# Designing an antibody against a coiled coil domain-containing protein

Target, a coiled coil domain-containing protein from Gammaproteobacteria: MSSESDRSAYEQKARAKLKEWNAEIDKLSAKAEQASADTKMKYRDEIDKLQTKRESMKKKLEQLHGKSGDAWDEFKDGVEDAWTDMKRSIERARDRLR

Starting antibody, with residues tagged VH or VL and numbered sequentially along each chain: VH: EVQLVESGGGLVQPGGSLRLSCAASGFTIYYRRMHWVRQAPGKGLEWVAYIYPRRGSTSYADSVKGRFTISADTSKNTAYLQMNSLRAEDTAVYYCAREEFFLEEGGDRVIAYWGQGTLVTVSS VL: DIQMTQSPSSLSASVGDRVTITCRASQSIYSILAWYQQKPGKAPKLLIYSASNLQSGVPSRFSGSRSGTDFTLTISSLQPEDFATYYCQQTDSPQNLTFGQGTKVEIK

This is the structural model for those sequences.
Amino acid sequence: MSSESDRSAYEQKARAKLKEWNAEIDKLSAKAEQASADTKMKYRDEIDKLQTKRESMKKKLEQLHGKSGDAWDEFKDGVEDAWTDMKRSIERARDRLR
Amino acid sequence: EVQLVESGGGLVQPGGSLRLSCAASGFTIYYRRMHWVRQAPGKGLEWVAYIYPRRGSTSYADSVKGRFTISADTSKNTAYLQMNSLRAEDTAVYYCAREEFFLEEGGDRVIAYWGQGTLVTVSS
Amino acid sequence: DIQMTQSPSSLSASVGDRVTITCRASQSIYSILAWYQQKPGKAPKLLIYSASNLQSGVPSRFSGSRSGTDFTLTISSLQPEDFATYYCQQTDSPQNLTFGQGTKVEIK
């Protein structure tokens, strides 16, 4: 069973990384808005998907807070799956909006 | 603190069967993807299989699919690799390994902890 | 399936040399790649995850980078304990995790 200190440290790291991703999504969104009209239309769906994933991740991280024991491990597992998906999506968007 | 100890290796004839065990300590395997990775003598690393006990999900390399079965007994904190229809090319040191999730720099699931390995020799 | 092509297969180098090892993925794996060090008779040891992040306890002379589907492990000043075989591994596909074939770094 993880200690309260270990859980708190994990949550602090996750929140810090979420802030970094928020900044990255904002940069990608600004880049997409500067593109030509045809390019902007192609990227709009990608940016909308990222923003939806950002809100879902925020909610999952809020749900993790205050859990302990097996419940914390269950919610942590869901956070990590969403994290992997978010990383892939940001890197895909970064590559496409180059 | 995290320890993985493989056992069950040995000499077996082609077509035979063997079951490897991976006893884990310092963590519970229920919430971790546990892997088997093998290395033939003088050769590189080859991923074999993983299990995620909580969800019961498994995955296998094409070279072993249909012949090997990965399983876990969470009450014993032990993962297993049942190897059937063994072939000479299955001769290798078999490592048990555990994933870790790294949050830093984008987060990733990566094999981070390895056992010492157990040798399986398939020979007539 | 994703193939990892690692080069060179071996190299000879002296203490203090800068060493570069590359892996190429057959398709995009984003930055989801790890580097491992293995000494004879020992299990592999994780050096780098997510292409460029050092595992705890790994010396700063090790670094990793990505350019498209090409990944590089660099040892800035080779030390005696760095003579080993190095492997990359793609970790993007949860169904078929693939290692490169390895690079043996030998004493010149």
């Amino acid at each position: 069973m993880s200690s309260e200190s270990d859980r708190s440290a994990y949550e602090q790291k996750a929140r810090a990384k979420l802030k970094e991703w928020n900044a990255e999504i904002d940069k990608l969104s600004a880049k997409a808005e500067q593109a030509s009209a045809d390019t902007k239309m192609k990227y709009r769906d990608e940016i909308d998907k990222l923003q939806t994933k950002r809100e879902s991740m925020k909610k999952k991280l809020e749900q993790l807070h205050g859990k302990s024991g097996d419940a914390w491990d269950e919610f942590k597992d869901g956070v990590e799956d969403a994290w992997t998906d978010m990383k892939r999506s940001i890197e895909r968007a970064r590559d496409r909006l180059r | 603190e995290v320890q993985l100890v493989e056992s069950g290796g040995g000499l077996v004839q082609p077509g035979g069967s063997l079951r490897l065990s991976c006893a884990a300590s310092g963590f519970t395997i229920y919430y971790r993807r546990m892997h088997w990775v093998r290395q033939a003598p003088g050769k590189g690393l080859e991923w074999v299989a993983y299990i995620y006990p909580r969800r019961g999900s498994t995955s296998y390399a094409d070279s072993v699919k249909g012949r090997f079965t990965i399983s876990a007994d969470t009450s014993k904190n032990t993962a297993y690799l049942q190897m059937n229809s063994l072939r000479a090319e299955d001769t290798a040191v078999y490592y048990c390994a555990r994933e870790e999730f790294f949050l830093e720099e984008g987060g990733d699931r990566v094999i981070a902890y390895w056992g010492q390995g157990t040798l399986v020799t398939v020979s007539s | 399936d994703i193939q990892m092509t690692q080069s060179p297969s071996s190299l000879s180098a002296s203490v203090g040399d800068r060493v570069t090892i590359t892996c190429r993925a057959s398709q995009s794996i984003y930055s989801i790649l790890a580097w491992y060090q293995q000494k004879p008779g020992k299990a592999p040891k994780l050096l780098i995850y997510s292409a460029s992040n050092l595992q705890s306890g790994v010396p700063s002379r090790f670094s990793g980078s990505r350019s498209g589907t090409d990944f590089t492990l660099t040892i800035s000043s080779l030390q005696p304990e760095d003579f080993a075989t190095y492997y990359c591994q793609q970790t993007d596909s949860p169904q078929n995790l693939t290692f490169g074939q390895g690079t043996k770094v030998e004493i010149k």

Every structure and binding outcome here is a computed prediction, with no assay behind it.

## CDR-H1 and CDR-L1

VH Arg32 lies near the target's Lys76, a like charge. True or false: the VH Arg32Lys mutant binds less tightly than the starting design. False; it is predicted to bind more tightly and becomes the running best. The lysine makes no steady contact. It may ease the repulsion, though it is still positive.

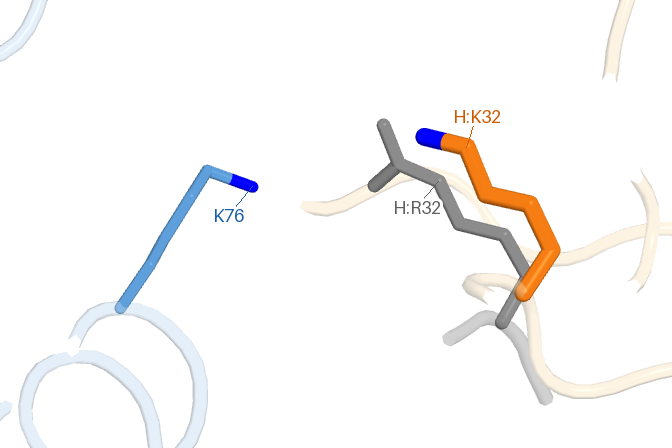
VH Arg32Lys beside target Lys76, with the old side chain gray, the new one orange and the target's residues blue. Throughout, dashed lines are the polar contacts of just the one model drawn; a bond that most other predictions lack is treated as absent in the text.

VL Ile32 only grazes the target's Lys87 and Arg88. Does VL Ile32Phe leave the target bound more firmly? Yes, far more firmly in the prediction, and the change is carried forward. The ring packs against target Thr84, Lys87 and Arg88. Lysine and arginine have long hydrocarbon stems, and phenylalanine probably covers a surface that isoleucine could hardly reach.

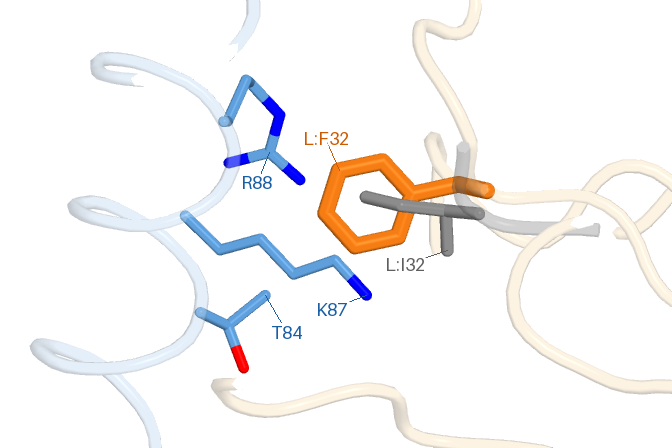
VL Ile32Phe with target Thr84, Lys87 and Arg88.

## CDR-H3 and its neighbors

VH Tyr31 hydrogen-bonds to target Asp70 and rests on Asp73, the VH Gly107 backbone bonds to target Thr84, and VL Ser31 bonds to target Glu91. How is binding affected by VH Tyr31Asn, VH Gly107Ala and VL Ser31Leu together? Negatively, by prediction. The asparagine bonds to Asp73, and the alanine keeps the backbone bond while touching target Trp21 and Trp83. The leucine merely packs on Glu91, and VH Asp108 loses its salt bridge to target Lys87. Those lost polar contacts may outweigh the added packing.

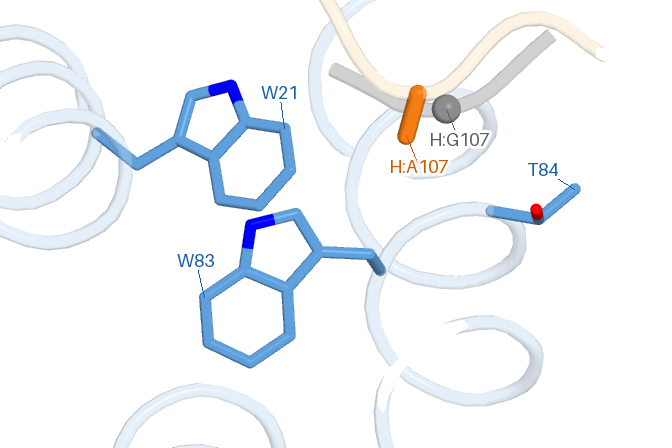
VH Gly107Ala with target Trp21, Trp83 and Thr84.

VH Asp108 forms that salt bridge with target Lys87. True or false: the VH Asp108Lys mutant binds less tightly than the running best. True, its predicted binding is weaker. The lysine pairs with target Asp81, and CDR-H3 gains two backbone hydrogen bonds. However, VH Arg109 loses its bridges to target Glu80 and Asp81, and VL Ser50 its bond to Lys87. Reversing the charge seems to unsettle the network around Lys87.

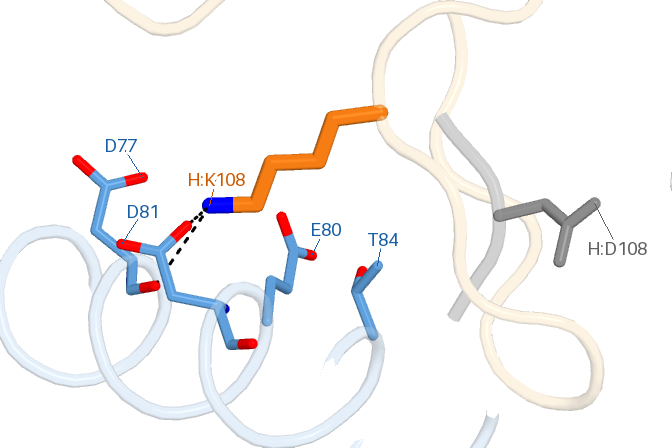
VH Asp108Lys with target Asp77, Glu80, Asp81 and Thr84, the old binder laid onto the new pose.

VH Phe101 packs on target Glu80, VH Leu103 nestles among target Tyr10, Lys13, Ala14 and Trp83, and VL Ser31 bonds to target Glu91. Do VH Phe101Tyr, VH Leu103Phe and VL Ser31Asn give a firmer hold? No, the modelled hold is far weaker. Both new rings keep the old partners, and the tyrosine adds Trp83. The asparagine bonds to target Lys87 instead of Glu91, and the VH Gly107 backbone switches from target Thr84 to Lys87. Extra bulk may displace the loop, but no single change can be blamed.

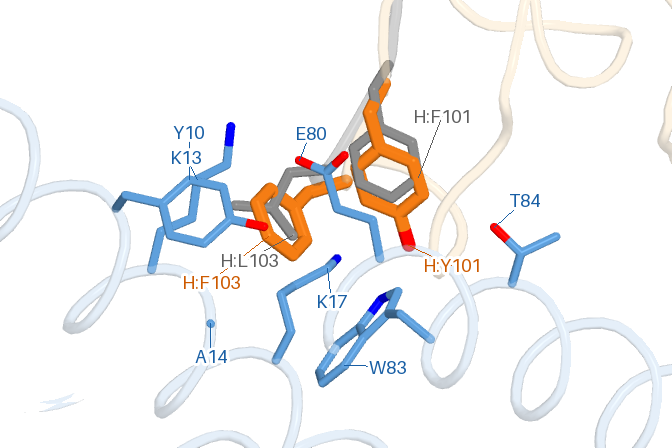
VH Leu103Phe and VH Phe101Tyr with target Tyr10, Lys13, Ala14, Glu80 and Trp83.

VH Arg54 lies against target Glu74 and forms a salt bridge with Asp77. What happens when VH Arg54Tyr joins VH Phe101Leu and VH Leu103Tyr, at the two packing positions just described? Predicted binding falls sharply. The complex cannot be modelled reliably, so its contacts are unknown. Removing a positive charge from an acidic surface while reshaping two hydrophobic side chains may be too disruptive.

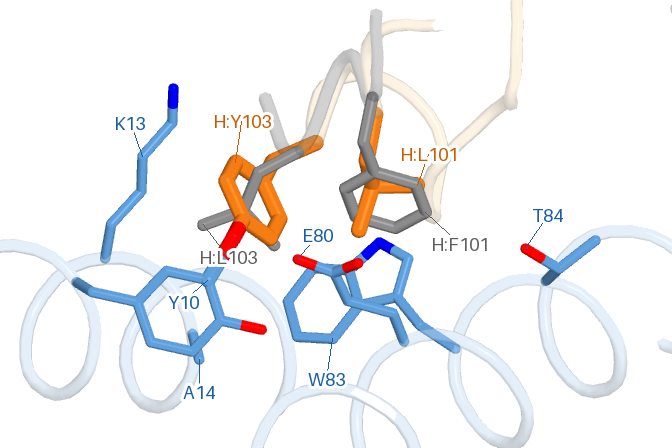
VH Leu103Tyr and VH Phe101Leu with target Tyr10, Lys13, Ala14, Glu80 and Trp83.

VH Phe101 and VH Arg109 both meet target Glu80, the arginine also pairs with Asp81, and VH Gly107 bonds to target Thr84. True or false: combining VH Phe101Tyr, VH Gly107Lys and VH Arg109Tyr weakens binding. True, and by a wide predicted margin. Again no trustworthy arrangement emerges, leaving no contacts to explain the result. A lysine replacing the glycine might crowd the loop.

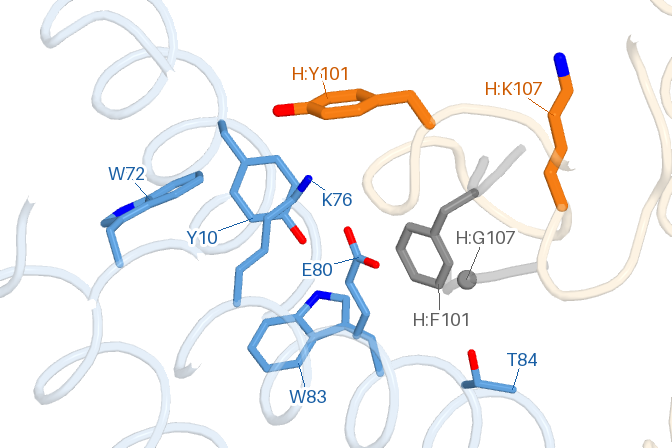
VH Phe101Tyr and VH Gly107Lys laid onto the earlier design's pose, with target Glu80, Trp83 and Thr84.

VH Arg55 pairs with target Asp81, the VH Glu105 backbone bonds to target Lys87, and VH Gly106 skims the target around Trp21 and Trp83. Would VH Arg55Tyr, VH Glu105Thr and VH Gly106Ile hold the target more firmly? No, much less firmly, according to the prediction. The tyrosine gives up the salt bridge and just brushes target Asp77. The threonine's backbone bonds to target Lys17 instead, and the isoleucine finds no real packing. Lost charge pairing and a stiffer loop are both plausible causes.

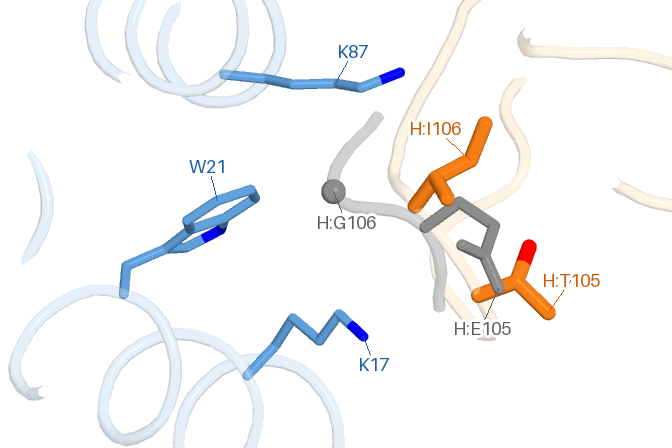
VH Gly106Ile and VH Glu105Thr with target Lys17, Trp21 and Lys87.

## The rim and the patch around target Trp83

VH Tyr31 bonds to target Asp70 and packs on Asp73. How does VH Tyr31Phe affect binding? Hardly at all in the prediction, so the running best stays. The phenylalanine lies against target Asp73 and Glu74, and VL Ser31 picks up a bond to target Lys87. The hydroxyl appears dispensable, perhaps because water can satisfy an exposed aspartate just as well.

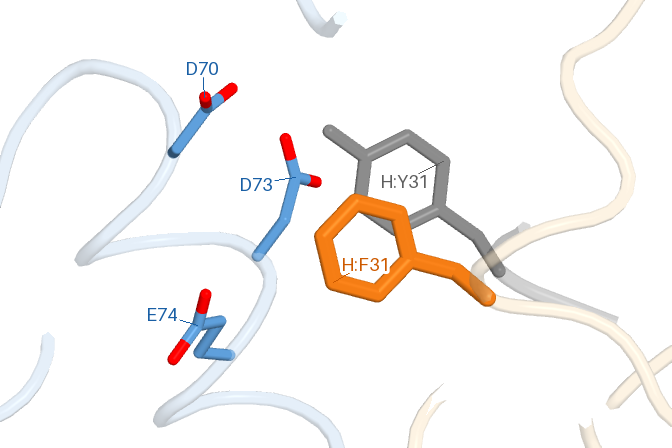
VH Tyr31Phe with target Asp70, Asp73 and Glu74.

VH Leu103 covers target Tyr10, Lys13, Ala14 and Trp83, with VH Gly106 making light contact nearby. VL Tyr30 rests on target Arg88, Glu91 and Arg92. True or false: VH Leu103Glu, VH Gly106Ser and VL Tyr30Phe together loosen binding. True, computed binding is far weaker. The glutamate forms a salt bridge with Lys13 but no longer packs on Ala14. The serine contacts target Lys87, and the phenylalanine keeps the tyrosine's partners. Several polar bonds appear, yet they may not repay the cost of placing a charge on a hydrophobic patch.

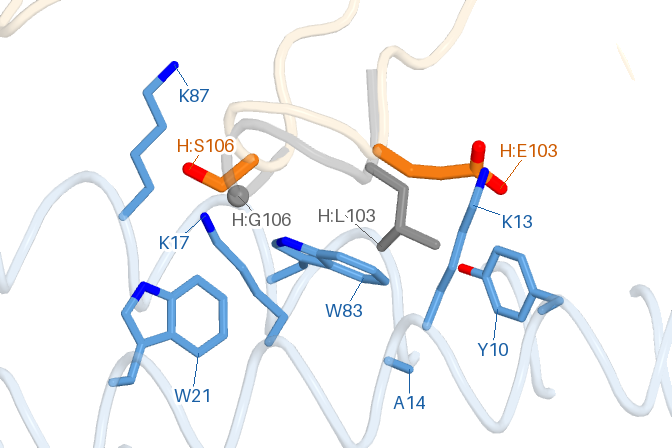
VH Leu103Glu and VH Gly106Ser with target Tyr10, Lys13, Ala14, Trp83 and Lys87.

VH Leu103 and VL Tyr30 start from those same contacts, while VH Glu105 reaches target Lys87 through its backbone. Is the target held more firmly with VH Leu103Ile, VH Glu105Gly and VL Tyr30Val? Yes, predicted binding improves, and this mutant becomes the running best. The isoleucine and glycine preserve the old contacts, and the valine packs on target Glu91 and Arg92 but not Arg88. VH Tyr31 switches its bond from target Asp70 to Glu74, and VH Arg109 gains one to target Thr84. Glycine may let the loop settle, though this mutant cannot separate the three effects.

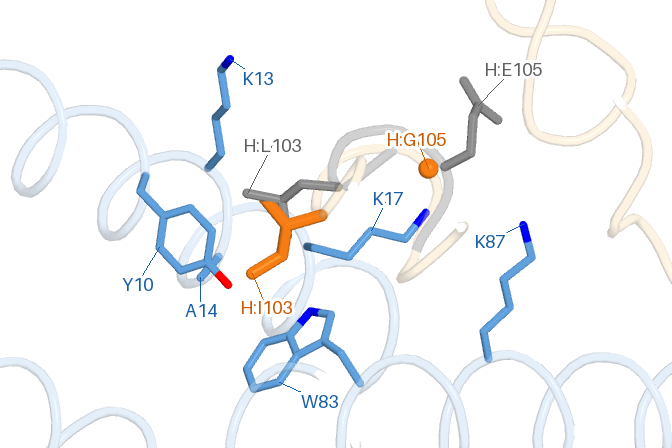
VH Leu103Ile and VH Glu105Gly with target Tyr10, Lys13, Ala14, Trp83 and Lys87.

## The acidic stretch and the CDR-H3 loop

VH Tyr52 packs against target Asp77 and hydrogen-bonds to it. What does VH Tyr52Arg do to binding? Little, as computed, and it is not kept. The arginine forms salt bridges with target Asp77 and Asp81, but VH Tyr31, VH Arg54 and VH Arg109 each lose a hydrogen bond. The gains and losses seem to cancel.

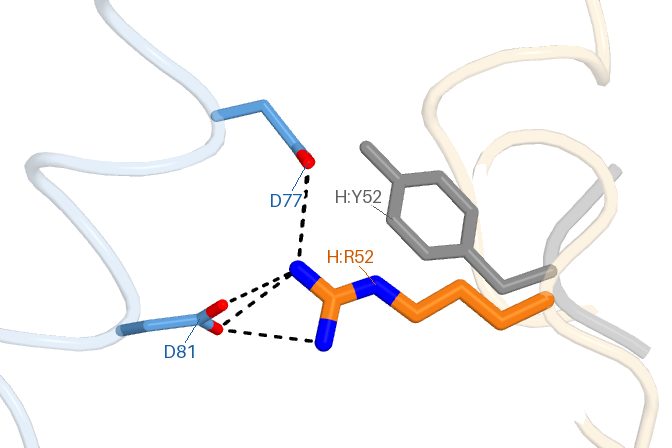
VH Tyr52Arg with target Asp77 and Asp81.

VH Ile103 sits on target Tyr10, Lys13, Ala14 and Trp83. True or false: reverting it with VH Ile103Leu weakens binding. False; predicted binding is roughly equal, and isoleucine stays. Leucine touches the same four residues, so either shape appears to fit. The earlier gain therefore probably came from VH Glu105Gly, VL Tyr30Val or both.

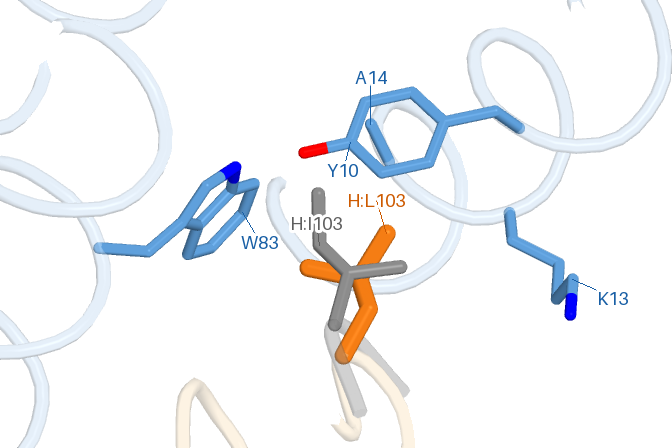
VH Ile103Leu with target Tyr10, Lys13, Ala14 and Trp83.

VH Ile29 has no lasting target contact, while the backbones of VH Gly105 and VH Gly107 bond to target Lys87 and Thr84, respectively. Do VH Ile29Ser, VH Gly105Glu and VH Gly107Asp firm up binding? No, it is predicted to weaken. The serine makes no steady contact either. The glutamate adds a salt bridge to target Lys17, but the aspartate loses the Thr84 bond. Bridges from VH Glu104 to target Lys13 and from VH Asp108 to Lys87 also disappear. More acids in an already acidic loop may disturb its existing pairings.

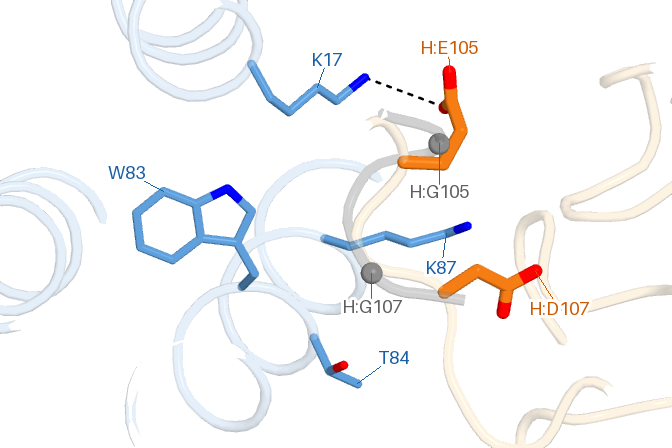
VH Gly105Glu and VH Gly107Asp with target Lys17, Trp83, Thr84 and Lys87.

VH Arg109 pairs with target Asp81 and bonds to Thr84. How is binding affected by VH Arg109Leu? It isn't, really, in the prediction, and the arginine stays. The leucine has no steady partner, so the arginine's contacts apparently contribute little overall. Their loss is thus an unlikely explanation for the VH Asp108Lys result.

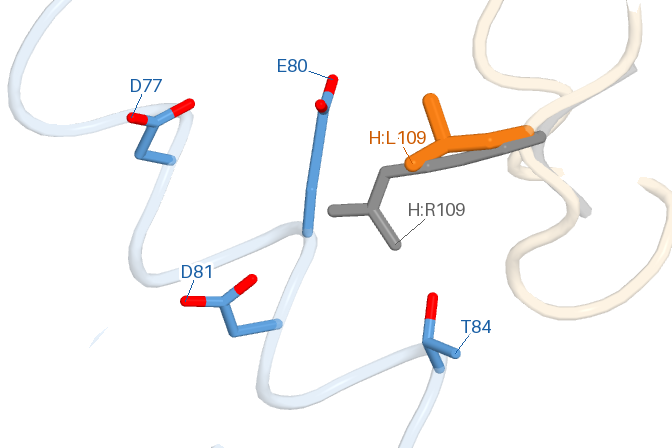
VH Arg109Leu with target Asp77, Glu80, Asp81 and Thr84.

VH Tyr31 now packs on target Asp73 and Glu74 and bonds to the latter. True or false: the VH Tyr31Ser mutant binds less tightly. False; computed binding is about the same, and the running best stands. The serine touches only Asp73, and VH Arg54 shifts its packing from target Asp77 to Asp73. Even the ring seems optional here.

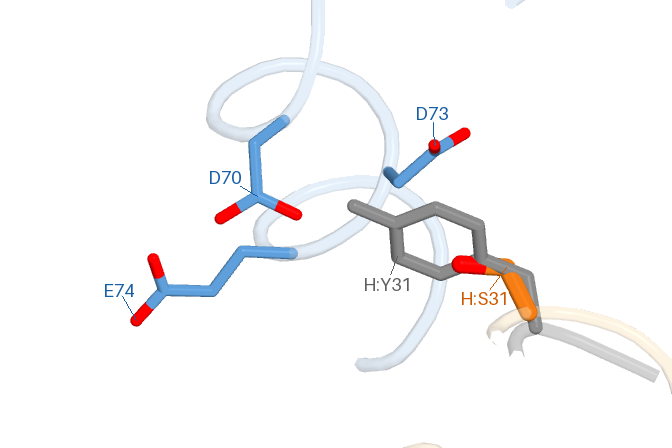
VH Tyr31Ser with target Asp70, Asp73 and Glu74.

VH Tyr52 holds target Asp77, and the VH Gly105 and VH Gly107 backbones hold target Lys87 and Thr84. Do VH Tyr52Asn, VH Gly105Glu and VH Gly107Glu leave the target bound more firmly? No, predicted binding is far weaker. The asparagine scarcely reaches Asp77, and VH Glu105 has no steady contact. VH Glu107 keeps the Thr84 bond, packs on target Trp21 and Trp83 and pairs with Lys17, but VH Asp108 again loses Lys87. The weakened hold on Asp77 and Lys87 may outweigh the new contacts.

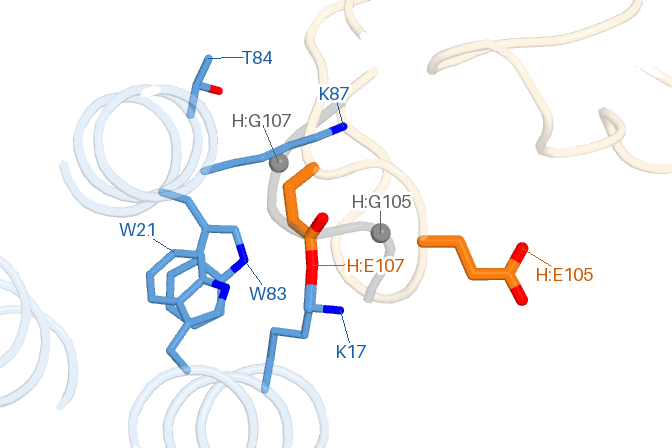
VH Gly107Glu and VH Gly105Glu with target Lys17, Trp21, Trp83, Thr84 and Lys87.

## What the predictions favor

The best design carries VH Arg32Lys, VH Leu103Ile, VH Glu105Gly, VL Tyr30Val and VL Ile32Phe. It has a confidently modelled interface and is predicted to bind far better than the start.

Its sequence: VH: EVQLVESGGGLVQPGGSLRLSCAASGFTIYYKRMHWVRQAPGKGLEWVAYIYPRRGSTSYADSVKGRFTISADTSKNTAYLQMNSLRAEDTAVYYCAREEFFIEGGGDRVIAYWGQGTLVTVSS VL: DIQMTQSPSSLSASVGDRVTITCRASQSIVSFLAWYQQKPGKAPKLLIYSASNLQSGVPSRFSGSRSGTDFTLTISSLQPEDFATYYCQQTDSPQNLTFGQGTKVEIK

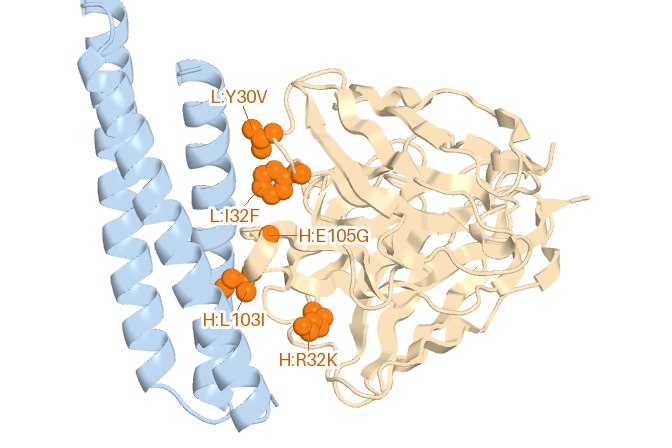
The final complex, with the target pale blue, the binder pale orange and side chains that differ from the start as orange spheres.

The predictions most clearly favor an aromatic ring at VL 32, covering target Thr84, Lys87 and Arg88. They also favor an acid at VH 108 facing Lys87, and leucine or isoleucine at VH 103 on the patch around target Trp83. Lysine is preferred to arginine at VH 32, although it still lies near target Lys76 in the final model.

Other preferences rest on combined changes and are less certain. They include glycines at VH 105 to 107, phenylalanine at VH 101, serine at VL 31 for target Glu91, and arginines at VH 54 and 55 for target Glu74, Asp77 and Asp81. Tyrosine and arginine both serve at VH 52, while VH 31 and VH 109 tolerate the single changes tried.

The predictions argue against reversing the charge at VH 108 and, more tentatively, against rings or acids at VH 103 and side chains at VH 106 or 107. Added salt bridges bring no predicted gain here when they displace existing contacts.